Side-chain changes in a minibinder for the DNA polymerase III chi subunit

The starting design was an 86-residue helical minibinder, with its first two helices lying across a loop-rich face of the DNA polymerase III chi subunit from Burkholderiales. All structures and binding effects described here were calculated, not measured.

Target sequence: MARIDFAFGAADRLLVACQTVHRQYLAGRRLLVYCSDTQRLQAFDRLLWTFDDISFVPHVAINDPLAPQTPVLLTRSQPLPPPDSAESWLINLDDGCPQEYGHYTRILEFVSGSDADRQHARLRWRRYQDDGHELKAHDLSQR

Starting binder: QEEEEEEEEEIQKSIVELILELKKLRKKIRKSEDDDDDDVREIRRKFIRAAQELTEEFKKVFKNHDKEEFAEFIEEIFSRVSKREQ

From helix 1, I19, L22, K23 and R26 gathered around target F56, while R26, I29 and R30 lay against target W49. K23 and R26 also formed salt bridges with target D53. Helix 2 ran past target L66, P58 and Y25, and F78 of helix 3 touched target I54. Below, substitutions are always in the binder, and each mutant was built from and compared with the running best, initially this design.

I19R/R41A/Q52E was predicted to bind much worse. I19 had rested on target F56, R41 had paired with target D64, and Q52 had only grazed target Y25. The mutant could not be placed reliably, but putting a charge beside the aromatic ring may have been costly.

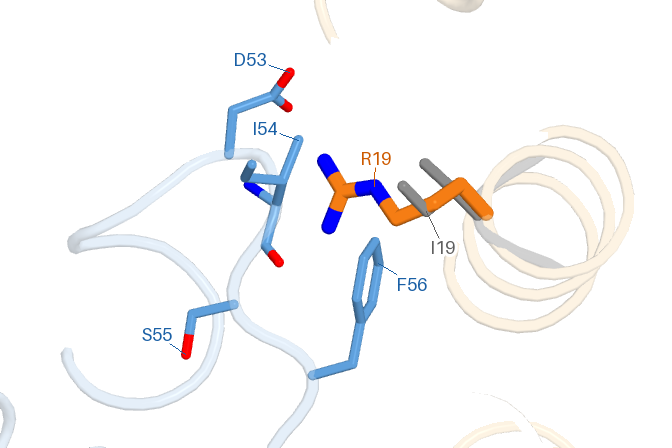
I19R by target I54 and F56, overlaid on the earlier pose, with the old side chain gray, the new one orange and target residues blue. In every panel, a dashed line is a polar contact in that particular model; the text counts only contacts that most of the models share.

For R44I/F47T/I48K, predicted affinity decreased sharply, and no dependable pose emerged. R44 had hydrogen-bonded to the backbone of target H59, which an isoleucine side chain cannot do. F47 and I48 had covered target P58, a nonpolar ring probably ill served by threonine and lysine.

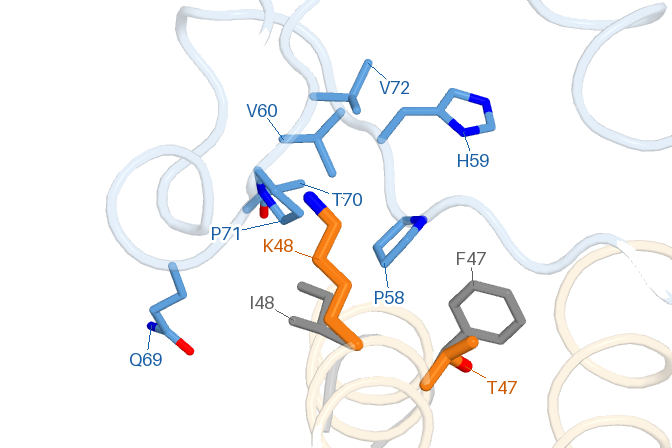
I48K and F47T near target P58, H59 and V60, overlaid on the earlier pose.

L22F/R41N was strongly disfavored by the calculation. Leucine had touched only target F56, whereas phenylalanine also reached target W49 and the loop from D53 to S55. Yet the binder shifted, I19 and K23 left F56, K23 lost its salt bridge, and N41 held no steady contact. The larger ring seems to have gained contacts at its neighbors' expense.

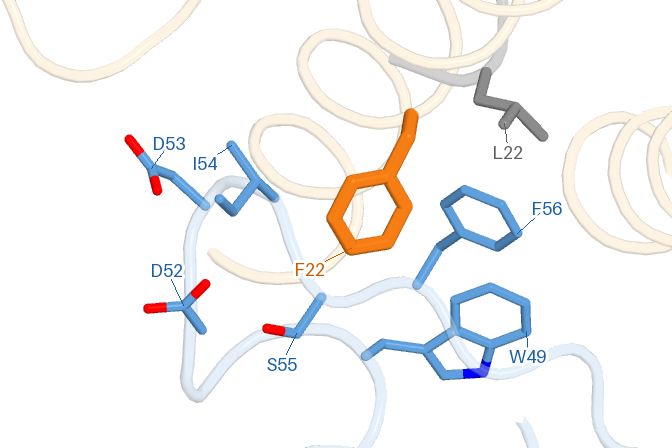
L22F among target W49, D53, I54 and F56.

R41T/F47M was expected to hurt considerably. F47 had spanned target W49, F56 and P58, but methionine kept only W49, and T41 fell out of contact. The pose moved, and although R45 took up target D64, I19 and I29 lost their aromatic partners. A flexible chain may be a poor replacement for the broad ring.

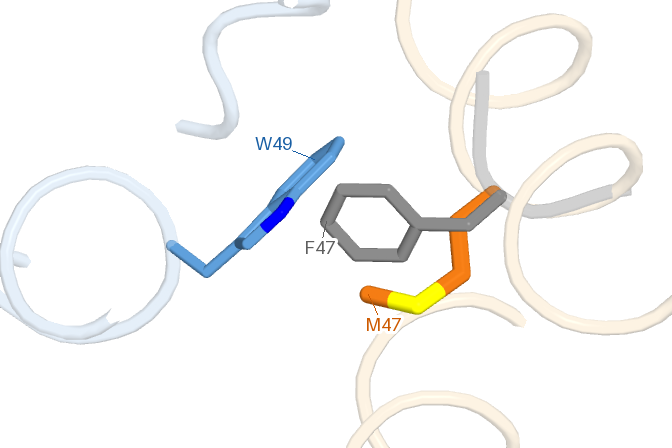
F47M beside target W49, with the old binder overlaid on the new pose.

The predicted effect of I29F/A51G was strongly negative, with the binder's position left uncertain. I29 had leaned on target W49 and A51 on target P58. Phenylalanine may have crowded the first site, while glycine removes a packing methyl group and tends to loosen helices.

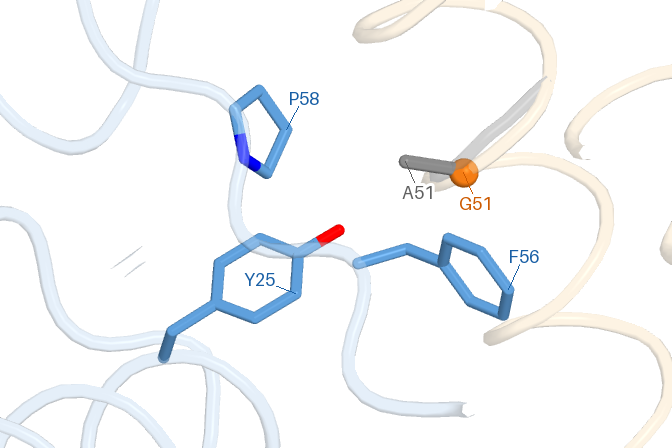
A51G near target Y25, F56 and P58, overlaid on the earlier pose.

R26W/I48N was predicted to bind far worse and gave no trustworthy pose. R26 had laid its long chain against target W49 and F56 while its charged tip held target D53, a double role tryptophan cannot fill. Asparagine also made I48's contact site with target P58 and L66 polar.

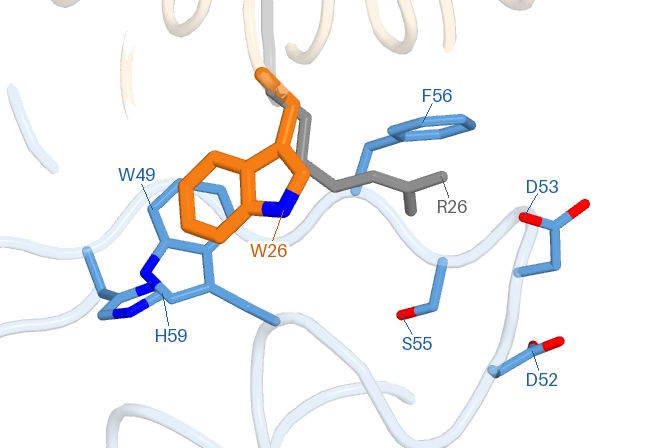
R26W near target W49, D53 and F56, overlaid on the earlier pose.

With L22V/R41L/F47H, predicted affinity decreased steeply. V22 still touched target F56 and L41 kept target L66, but H47 retained only target W49. The binder shifted and lost both salt bridges to target D53. As with methionine, position 47 no longer reached F56 or P58, suggesting that this reach helps set the pose.

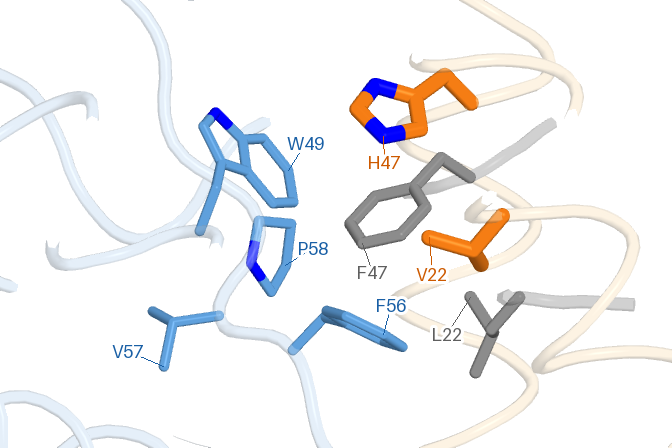
F47H and L22V by target W49, F56 and P58.

R26K/R41L left predicted affinity about unchanged. Lysine gave up the bonds to target D53 but still lay on target W49 and F56, and hydrogen-bonded to the W49 backbone. L41 kept target L66 while R44 took over the salt bridge to target D64. This suggests that R41L was not the main problem in the previous mutant. The pair was not kept.

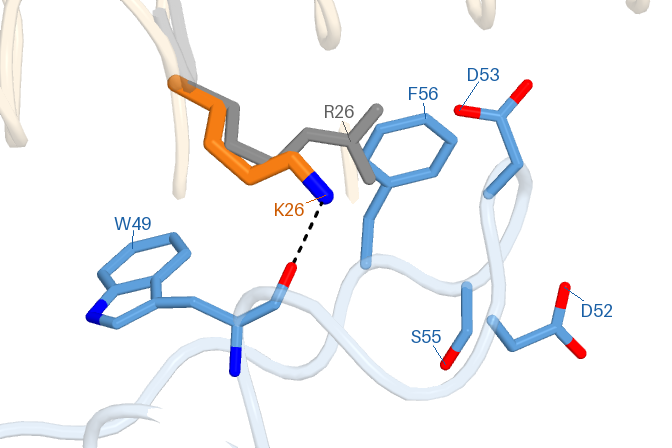
R26K beside target W49, D53 and F56.

I19M/R30H/R41K was heavily disfavored by the calculation. The original residues had touched target F56, W49 and the D64 region, respectively. Methionine remains nonpolar and lysine positive, so the changes look mild, and without a reliable pose the contacts offer no explanation.

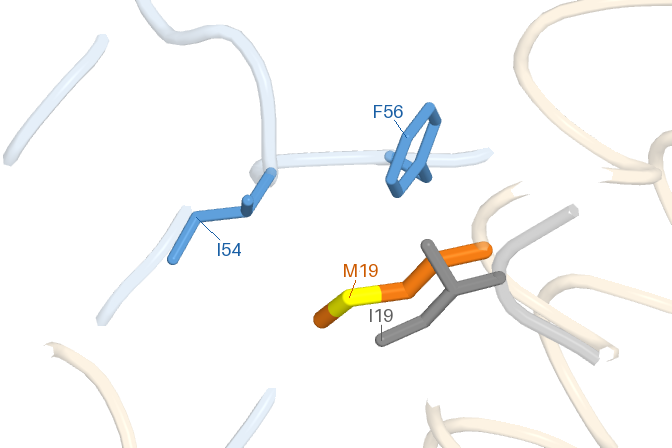
I19M next to target I54 and F56.

A51V/L54G/F78M was expected to hurt badly. V51 touched target Y25, F56 and P58 but lacked alanine's backbone hydrogen bond to Y25, and M78 kept target I54. Glycine erased L54's contact with F56, plausibly uncovering part of the ring and weakening helix 2.

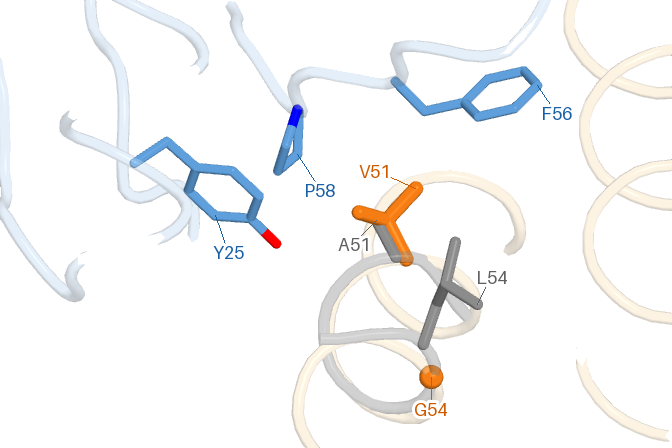
A51V and L54G near target Y25, F56 and P58.

For I19L/L22F, the predicted effect was large and negative, and no convincing pose was found. Both original side chains had packed against target F56. The replacements were also hydrophobic, so shape may matter here as much as greasiness.

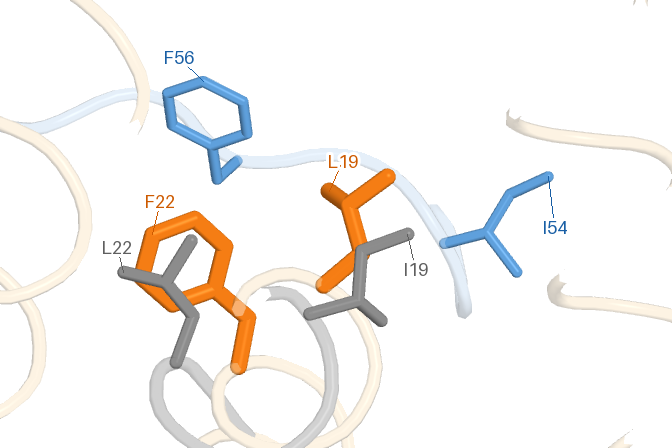
L22F and I19L beside target I54 and F56.

R26N/Q52N was predicted to bind much worse, with no dependable placement. Q52 had scarcely met target Y25, so suspicion falls on position 26. Unlike arginine or lysine, asparagine is uncharged and probably too short to lie along both target W49 and F56.

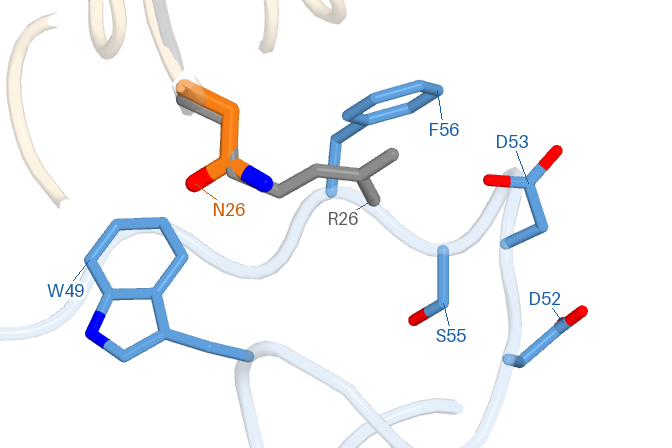
R26N near target W49, D53 and F56, overlaid on the earlier pose.

Predicted affinity decreased greatly for L22W/K23H, whose pose was unresolved. Both positions had bordered target F56. Tryptophan may be too bulky there, and mostly neutral histidine would be a weak replacement for lysine opposite target D53.

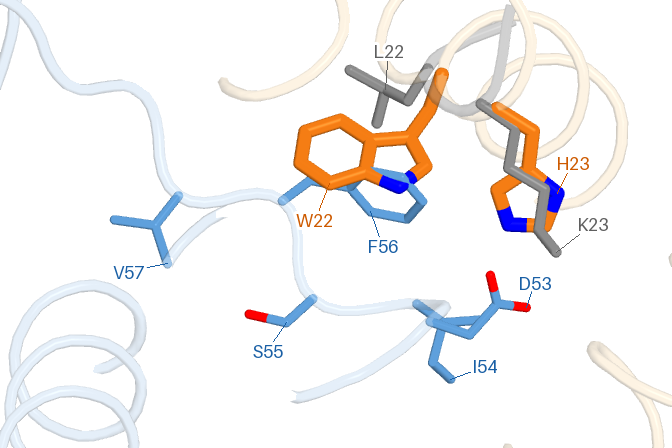
L22W and K23H near target D53 and F56, overlaid on the earlier pose.

E75K/F78T was predicted to bind better and became the running best. Neither glutamate nor lysine at 75 touched the target steadily, and threonine only brushed target I54, where phenylalanine had packed. The contacts do not explain the gain, though making a very acidic binder less negative might suit this acidic target loop.

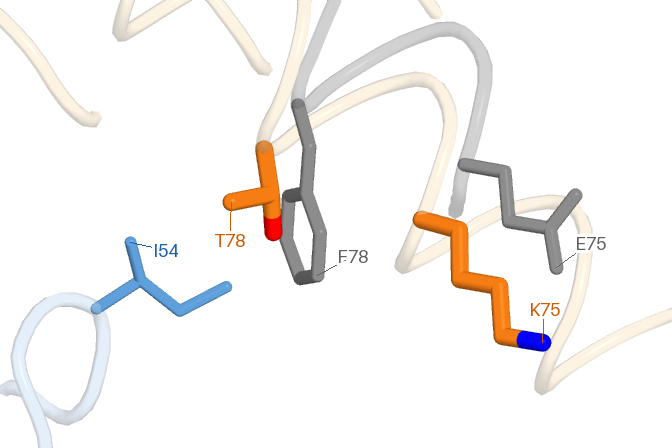
F78T and E75K with target I54.

K59H/K67V made essentially no difference to predicted binding and was not carried forward. K59 had hardly reached target L26, and histidine added a hydrogen bond to its backbone, while position 67 stayed out of contact. The new bond at the rim brought no evident net benefit.

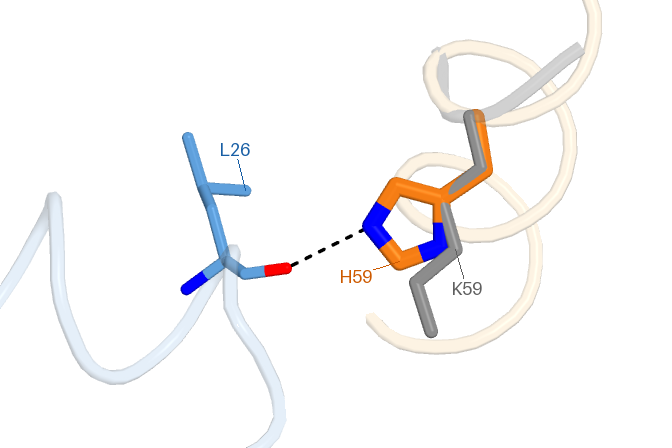
K59H beside target L26.

K23Y/R44L/A51I was strongly disfavored by the calculation and yielded no reliable pose. Tyrosine could not keep K23's salt bridge to target D53, nor leucine R44's hydrogen bond to the target H59 backbone. Isoleucine may also have overfilled alanine's space against target P58.

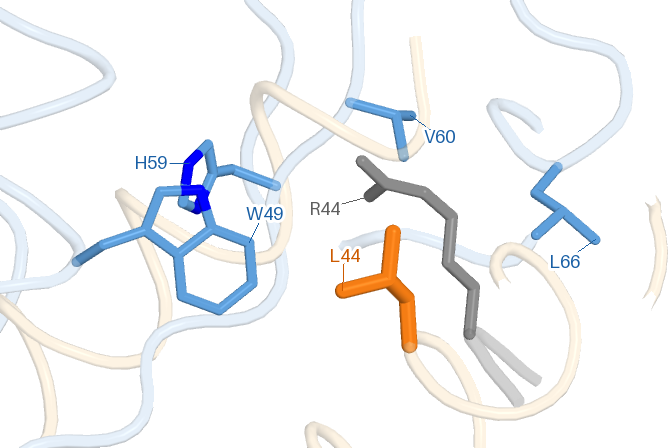
R44L near target H59, V60 and L66, overlaid on the earlier pose.

With A51S/T55V/T78R, predicted affinity increased, and this mutant became the running best. Serine kept alanine's contact with target P58 and hydrogen-bonded to both target Y25 and the F56 backbone. V55 packed on Y25, giving up threonine's hydrogen bond to it and its contact with target L26. R78 lay along target I54 and reached a new salt bridge with target D52. Any of the three could have contributed.

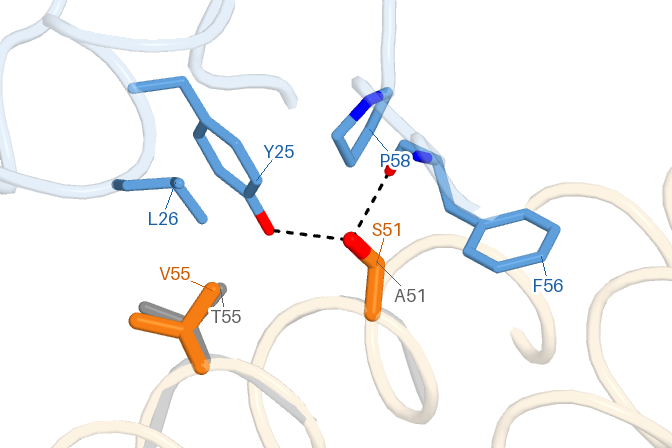
A51S and T55V among target Y25, L26, F56 and P58.

That mutant was the best overall, carrying A51S/T55V/E75K/F78R relative to the start, with a confidently modelled interface and better predicted binding.

Final binder: QEEEEEEEEEIQKSIVELILELKKLRKKIRKSEDDDDDDVREIRRKFIRASQELVEEFKKVFKNHDKEEFAEFIKEIRSRVSKREQ

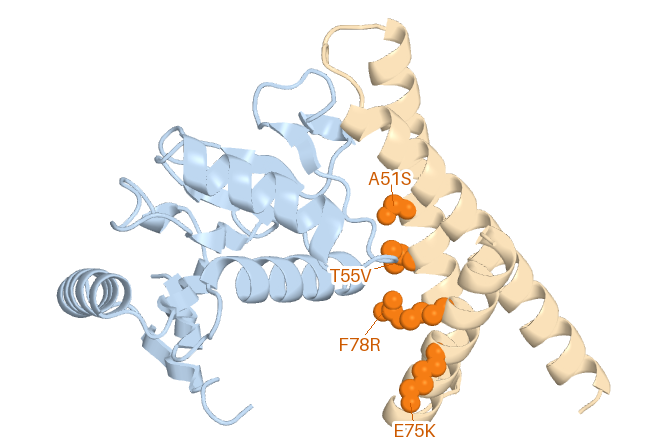
The final complex, with the target pale blue, the binder pale orange and side chains that differ from the start as orange spheres.

Since substitutions always came in groups, preferences at single positions remain inferences. The predictions favor a closely fitted nonpolar surface around target W49, F56 and P58: aliphatic side chains at binder positions 19, 22, 29, 48 and 54, and phenylalanine at 47. Long, positive side chains suit the acidic loop, with K23 and R26 facing target D53 and R78 facing target D52. Lysine was tolerated at 26, as was leucine at 41, while R44 is worth keeping for its bond to the target H59 backbone. Beside target Y25, the calculations favor a small residue at 51, with serine offering an extra hydrogen bond, alongside valine at 55.

The changes to avoid, judging by the disfavored mutants, are large aromatics at 22, tryptophan or asparagine at 26, loss of the phenylalanine at 47, polar residues at 48, branched residues at 51, and glycine at 51 or 54.